# An antibody Fv against a ribbon-helix-helix antitoxin

Target, a ribbon-helix-helix domain antitoxin protein from Eubacteriales: MVKDAYDMFFKNISMQFHDDSLVNALVEDAEELAKYGEKRVALENFLENVLANEVTISKEAVTLAEKAFSDAPNDYDIEIINELKKTDVT

Starting Fv: VH: EVQLVESGAEVVKPGASVKMSCKASGYTFTHFPMHWIKQTPGQGLEWIGAISPKSGYTSYTQKFKVKATLTSDKSSSTAYMQLSSLTSEDSAVYFCARYDKITRYGLAYWGQGTSVTVSS VL: DIVMTQSPASLTVSLGQRATISCRASKSYRKPLRRHLHWYQQRPGQPPKLLIYLISNLASGVPARFNGSGSGTDFTLNIHPVEEEDAATYYCQHNNIYLGTFGSGTKLEIK

Here is the predicted structure of the unmutated complex.
């Protein structure tokens, strides 16, 4: 996992959503998973819940998430990114 | 091993409140949200809501937003659910449950259930 | 809100035969979320037990005669061959961290 992009992603999220109780809870949930070395799962879970709760994240955030996955791409993470890009377009 | 131990059965009068507990052990309490589920006798399962023990964030199904209040205590690794303004429709078994990272939100661990009987 | 509907509500199956239980979502989840479909078995007087997670993966200790499948809005639990201990109520569920929905349930009886 590309660590700089991962860190920049969550910094971007925290700046955009600093007053959003749901997003802050999702960020804290991701931080607990990351604490145990599960950063890829943490990012996947966060983005799954962004989609589930119809949270609109910035195009920059989507680009950072895509970069964070780019060192070991898989079909599931590509599908998440593609669904996030659809939300930005509409 | 992961264990969820719920508080004992409650017999309560209409209009009262009840607060039940779910004590967690065998894992770090803040790592996973706690889910609560209602089962009416002979009926199906209804998802009530979940609480993050880390942040205190709560989410509820619309039906339960007024009825249920979820809280937790990190120091005792215990989740709580309070039900208010009880009616006979609240007579049910209430479960706490937790998912596992392997099951990706599949509820792998369940408490034994707390029976609530609302009786005049 | 998405409603999970199971069919049939109850069925009776002869020992050794196949039981087929359907679960349908009232509309599609977003594509990555569709796999968050789980099945539970609940025997009388017991809490529910996770049976199948992520559509088709058997939970720990679940025998191979249980099989989950499906995609989109339509999911199926198959039990073959049915054994006496399979008499229980079965629930599907779509779940996330802060959003969950159970199916209506299917009672299986063995004759």
């Amino acid at each position: 996992m590309v660590k700089d992009a991962y860190d920049m992603f969550f910094k971007n999220i925290s700046m955009q959503f600093h007053d959003d109780s749901l997003v802050n809870a999702l960020v804290e949930d991701a931080e607990e998973l990351a604490k145990y070395g599960e950063k890829r799962v943490a990012l996947e879970n966060f983005l799954e819940n962004v989609l589930a709760n119809e949270v609109t994240i910035s195009k920059e955030a989507v680009t950072l998430a895509e970069k964070a996955f780019s060192d070991a791409p898989n079909d599931y993470d590509i599908e998440i990114i593609n669904e996030l890009k659809k939300t930005d377009v509409t | 091993e992961v264990q969820l131990v719920e508080s004992g059965a409650e017999v309560v009068k209409p209009g009262a409140s009840v607060k039940m507990s779910c004590k967690a052990s065998g894992y770090t309490f803040t790592h996973f949200p706690m889910h609560w589920i209602k089962q009416t006798p002979g009926q199906g399962l209804e998802w009530i809501g979940a609480i993050s023990p880390k942040s205190g964030y709560t989410s509820y199904t619309q039906k339960f937003k007024v009825k249920a209040t979820l809280t937790s205590d990190k120091s005792s690794s215990t989740a709580y659910m309070q039900l208010s303004s009880l009616t006979s429709e609240d007579s049910a078994v209430y479960f706490c449950a937790r998912y596992d990272k392997i099951t990706r939100y599949g509820l792998a661990y369940w408490g034994q259930g707390t029976s609530v009987t609302v009786s005049s | 809100d998405i409603v999970m509907t199971q069919s049939p509500a109850s069925l009776t199956v002869s020992l050794g035969q196949r039981a087929t239980i359907s679960c349908r979502a009232s509309k599609s989840y977003r594509k990555p979320l569709r796999r968050h479909l789980h099945w539970y078995q609940q025997r009388p007087g017991q809490p529910p037990k996770l049976l199948i997670y992520l559509i088709s993966n058997l939970a720990s200790g679940v025998p191979a005669r249980f099989n989950g499948s499906g995609s989109g809005t339509d999911f199926t639990l198959n039990i073959h061959p049915v054994e006496e201990e399979d008499a229980a109520t079965y629930y599907c569920q779509h779940n996330n961290i802060y959003l969950g929905t159970f199916g209506s349930g299917t009672k299986l009886e063995i004759k």

The site was mostly helical and rich in acidic residues. CDR-H2 and CDR-L3 met the stretch from S21 to D29, CDR-H1 met E32 and Y36, CDR-H3 reached E44 to N49, and CDR-L1 spanned E48 to A52 and Y76 to E83. All structures and binding outcomes here were computed, not measured.

Binder residues and substitutions carry VH or VL and are numbered sequentially along each chain; unprefixed residues are the target's. Each variant was made from, and compared with, the working design, the best one so far.

## CDR-L1 and the heavy-chain loops

For VH K101R + VL P32L + VL R35Y + VL Y98I, the predicted effect was negative. VL R35 had formed a salt bridge with E48, whereas tyrosine made no stable contact. Leucine at VL 32 kept E79 and I80 but lost proline's contacts with L51, Y76 and E83. Isoleucine at VL 98 gave up a hydrogen bond to D29. These losses probably outweighed the new contact between VH R101 and Y36.

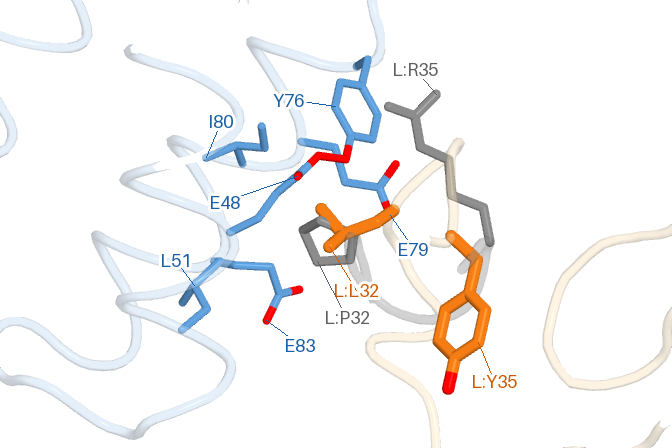
VL P32L + VL R35Y beside E48, Y76, E79 and I80, with old side chains gray, new ones orange and target residues blue. Each close-up shows one of several predicted models, with close polar atoms joined by dashes; the text follows the consensus of the predictions, so the two can differ.

VH H31Y + VH Y57G + VL L33S + VL R35K had a strongly negative predicted effect. The original residues had touched E32 and Y36, S21 to A25, E48 to A52, and E48 and Y76, respectively. Glycine and serine removed much nonpolar surface, but the complex could not be placed reliably, leaving the cause unresolved.

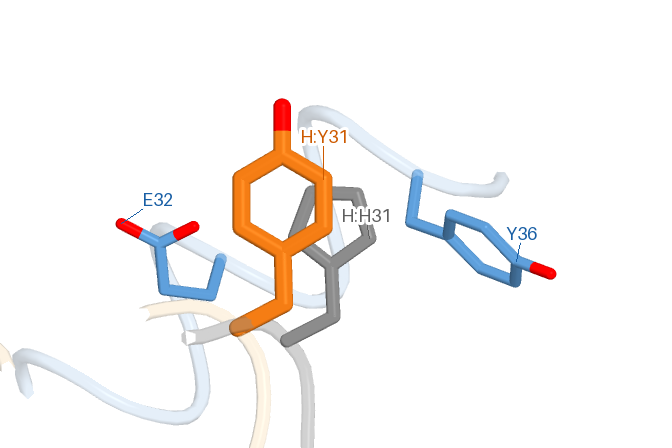
VH H31Y beside E32 and Y36.

With VH S52V + VH Y57L + VH R104Q + VL L33V, the predicted effect was also strongly negative, and the binding mode was uncertain. Glutamine lacks the charge that had paired VH R104 with E44 and E48, while the side chains at VH 57 and VL 33 both shrank. Their separate costs were unknown.

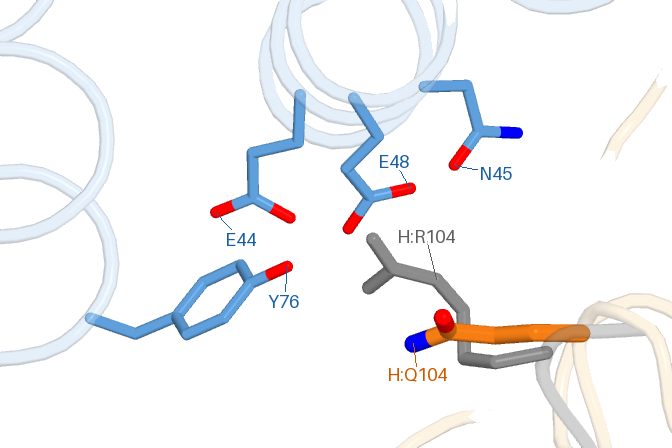
VH R104Q near E44, N45 and E48, with the variant superimposed on the earlier design's pose.

VH Y57S alone produced a strongly negative predicted effect, again without a dependable model of the complex. Tyrosine had lain against S21, L22 and A25. Its broad ring likely anchored this end of the site, covering a surface that serine is too small to fill.

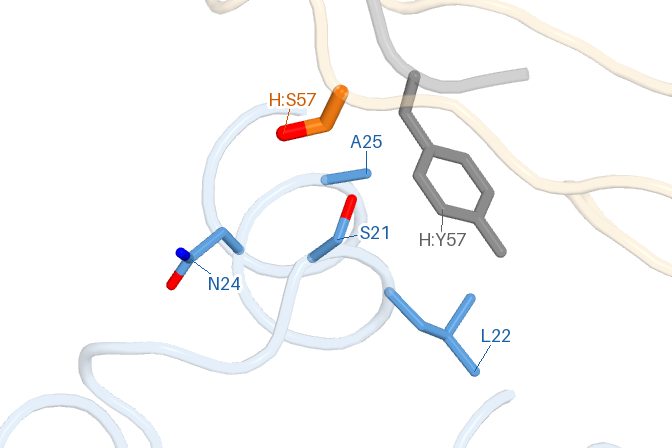
VH Y57S beside S21, L22, N24 and A25.

The predicted effect of VH T28V + VH S55R + VL R35F + VL Y98R was negative. The new arginines found salt bridges, VH R55 with E28 and E31, and VL R98 with D29. However, VL F35 lost E48, VH R104 lost E44, and VH Y57 shifted off S21 and L22. VH 28 stayed clear of the target. The added charge pairs apparently did not compensate for the disturbed contacts.

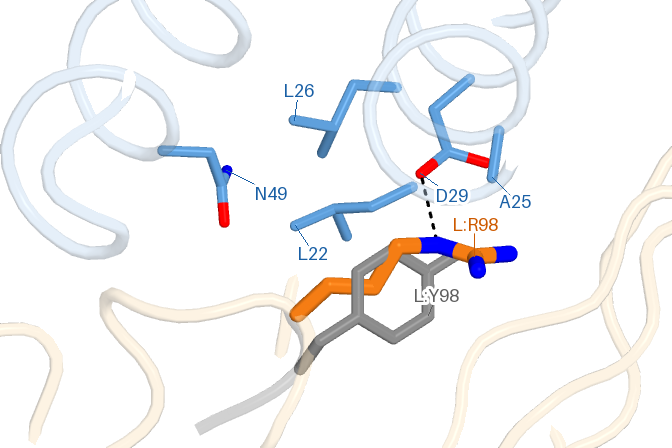
VL Y98R beside A25, L26 and D29.

## CDR-L3 and the centre of the site

For VL I97L, the predicted effect was positive, and this became the working design. Isoleucine had touched only N49. Leucine reached L26 and D29 while its backbone hydrogen-bonded to N49, and VL R35 gained a hydrogen bond to Y76. Moving the branch one carbon away from the backbone plausibly let a side chain of equal size fit better.

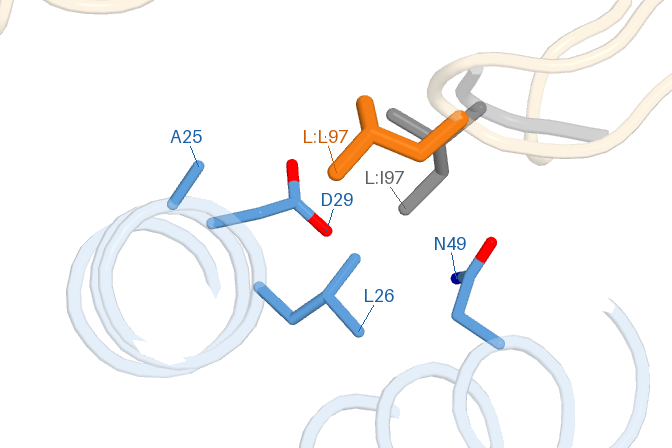
VL I97L beside L26, D29 and N49.

VH H31N + VH Y105Q + VL R35I + VL H36K gave a strongly negative predicted effect. VH N31 still bonded to E32, and VL K36 paired with E48. Glutamine at VH 105, though, only grazed N45, where tyrosine had hydrogen-bonded to D29, N45 and N49. Isoleucine at VL 35 lost E44, E48 and Y76. Those two substitutions were the likeliest causes.

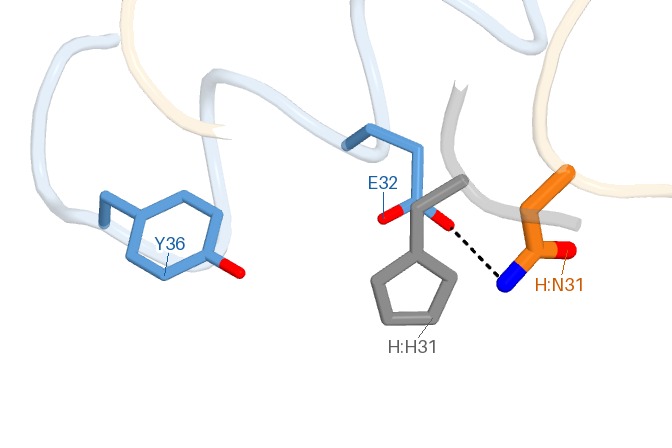
VH H31N beside E32 and Y36.

The prediction for VH H31N + VH Y99P + VH R104Q + VL L99I was a negative effect. VH Q104 retained V41 and N45 but could not form arginine's salt bridges with E44 and E48. Hydrogen bonds from VH 99 to D29 and from VH 31 to E32 disappeared, and VL 99 left A52. Losing charge beside the glutamates probably contributed.

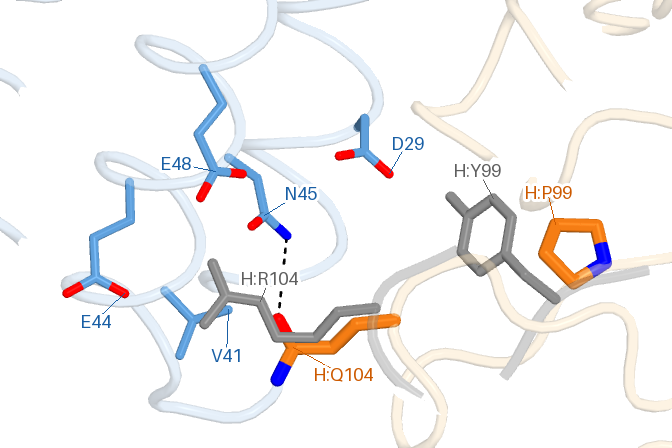
VH R104Q + VH Y99P near D29, V41, E44, N45 and E48.

VH K101R + VL L97G was strongly negative in its predicted effect. Arginine touched the target's L33 and Y36 just as lysine had, while glycine lost leucine's hold on L26, D29 and N49. This pointed to VL 97, although neither substitution was tested alone.

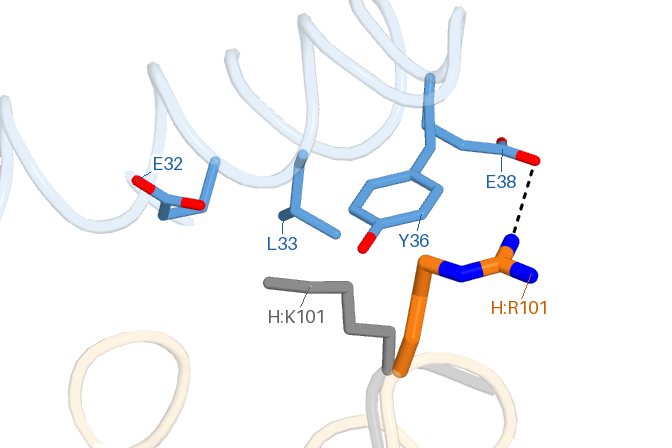
VH K101R near the target's E32, L33 and Y36.

A strongly negative predicted effect followed VH S55Q + VH Y57W + VL L33F + VL Y98S, with no reliable placement on the target. Larger rings replaced VH Y57, on S21 to A25, and VL L33, on E48, L51 and A52, while VL 98 lost its ring beside A25. Both crowding and lost packing were possible.

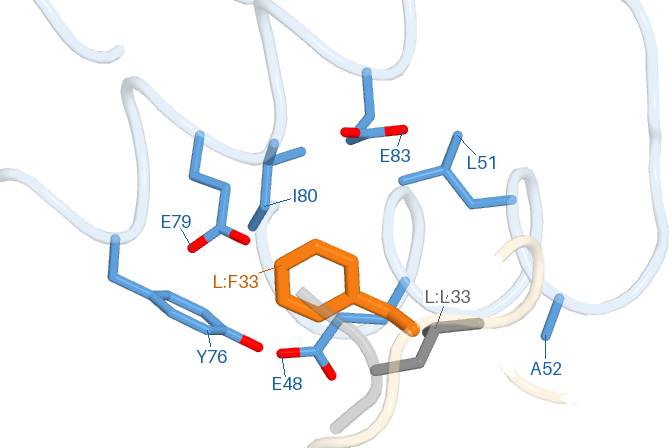
VL L33F near E48, L51, A52 and Y76.

On its own, VL Y98R had a strongly negative predicted effect. Arginine traded tyrosine's packing on A25 for a salt bridge with D29. Hydrogen bonds from VH S52 to E28, VH Y99 to D29 and VH R104 to N45 were also lost. Even on this acidic target, the position seemed better suited to a ring than to a charge.

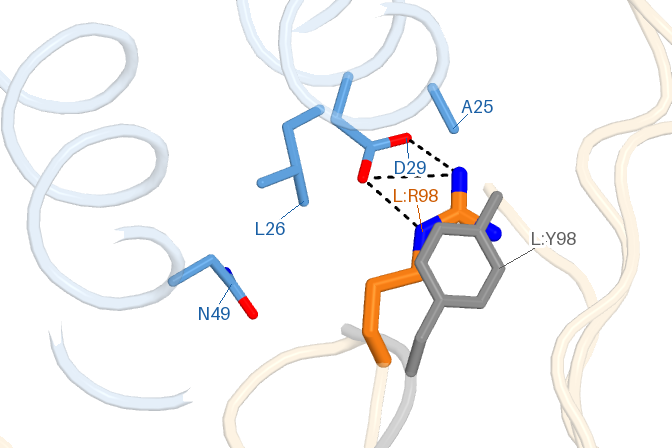
VL Y98R beside A25, L26, D29 and N49.

## The E32 edge and the CDR3 loops

VH H31S + VH K101H had a positive predicted effect, and both substitutions entered the working design. Serine kept the hydrogen bond to E32 with a smaller side chain. Histidine at VH 101 stayed on Y36 but left the target's L33, and VH Y105 gained packing on D29. These modest shifts did not clearly explain the gain or assign it to either substitution.

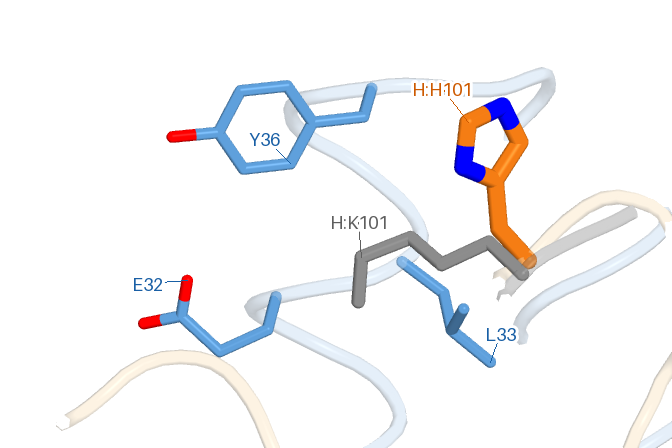
VH K101H near the target's E32, L33 and Y36.

For VH M34I + VL N95Q + VL N96M + VL Y98F, the predicted effect was positive, and all four were carried forward. Methionine at VL 96 extended asparagine's contact with A52 to E48 and N49. Phenylalanine at VL 98 kept A25 and L26 and added L22. Broader nonpolar packing was a plausible reason, although VH 34 and VL 95, both out of contact, could have helped indirectly.

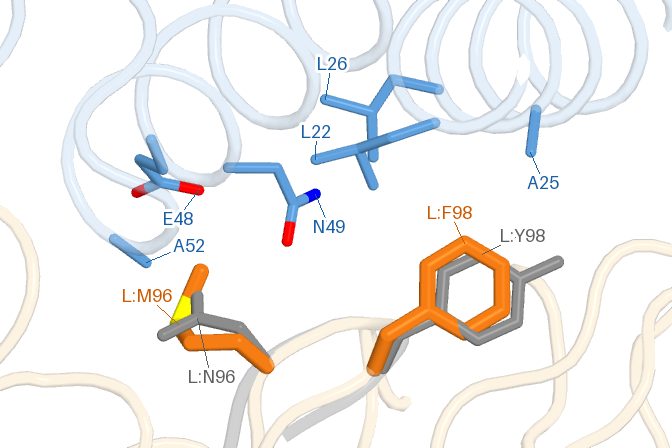
VL Y98F + VL N96M beside L22, A25, L26, E48, N49 and A52.

The predicted effect of VH Y57N + VH Y105R + VL P32M + VL M96D was strongly negative, and the binding mode became uncertain. The variant removed the tyrosines on A25 and N45 and the rigid proline against Y76 and I80. It also put an aspartate where methionine had touched E48, inviting repulsion. Any of these could have contributed.

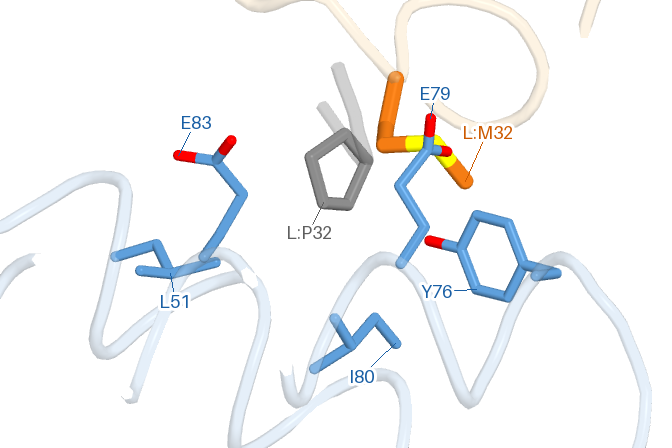
VL P32M near Y76, E79, I80 and E83, with the variant superimposed on the earlier design's pose.

VH S31Q was essentially neutral in predicted effect and was not kept. Glutamine still rested against E32 but lacked serine's hydrogen bond, suggesting that this bond mattered little.

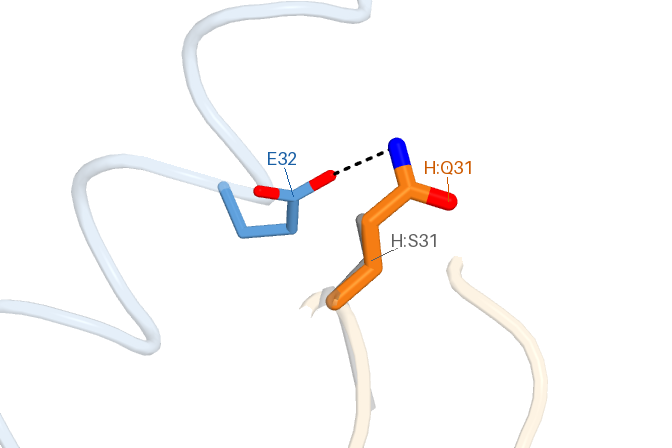
VH S31Q beside E32.

VH Y99F left the predicted outcome about unchanged, so the tyrosine stayed. Without the hydroxyl, the hydrogen bond to D29 gave way to a marginal contact, and VL F98 slipped off L22. Neither contact appeared essential.

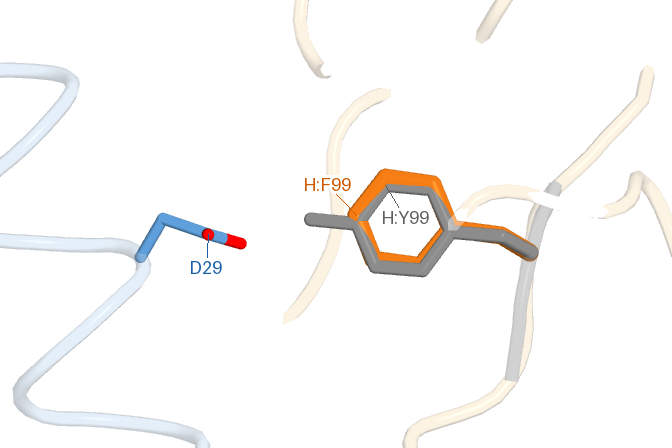
VH Y99F beside D29.

## The whole interface

The best design carried VH H31S + VH M34I + VH K101H + VL N95Q + VL N96M + VL I97L + VL Y98F. Its interface was modelled with confidence, and the predicted effect relative to the start was strongly positive.

Its sequence: VH: EVQLVESGAEVVKPGASVKMSCKASGYTFTSFPIHWIKQTPGQGLEWIGAISPKSGYTSYTQKFKVKATLTSDKSSSTAYMQLSSLTSEDSAVYFCARYDHITRYGLAYWGQGTSVTVSS VL: DIVMTQSPASLTVSLGQRATISCRASKSYRKPLRRHLHWYQQRPGQPPKLLIYLISNLASGVPARFNGSGSGTDFTLNIHPVEEEDAATYYCQHQMLFLGTFGSGTKLEIK

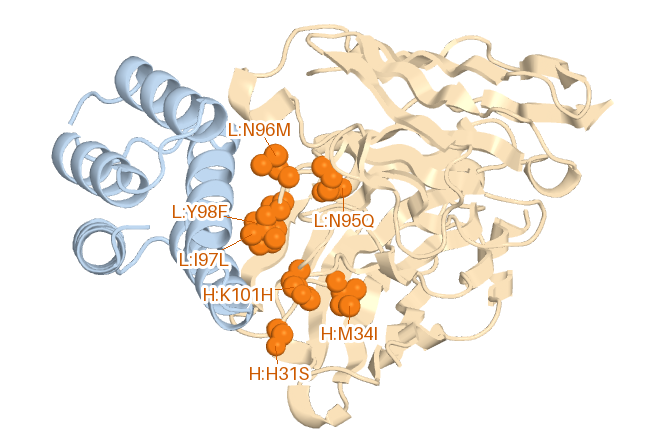
The whole final complex, with the target pale blue, the binder pale orange and side chains that differ from the start as orange spheres.

The predictions favored close nonpolar packing along the S21 to D29 helix, with tyrosine at VH 57, leucine at VL 97 and an aromatic ring at VL 98. Single substitutions supported these positions most directly. Grouped substitutions pointed to arginines at VH 104 and VL 35 for E44 and E48, and tyrosine at VH 105 for D29 and N49. They also favored compact proline at VL 32 against Y76 and I80, with leucine at VL 33 and methionine at VL 96 around A52. The hydrogen bonds from VH 31 and VH 99 each looked dispensable.

The changes to avoid, by these predictions, were shrinking VH 57 or VL 97, removing the arginines facing E44 and E48, and exchanging the VL 98 ring for a positive charge simply because the target is acidic.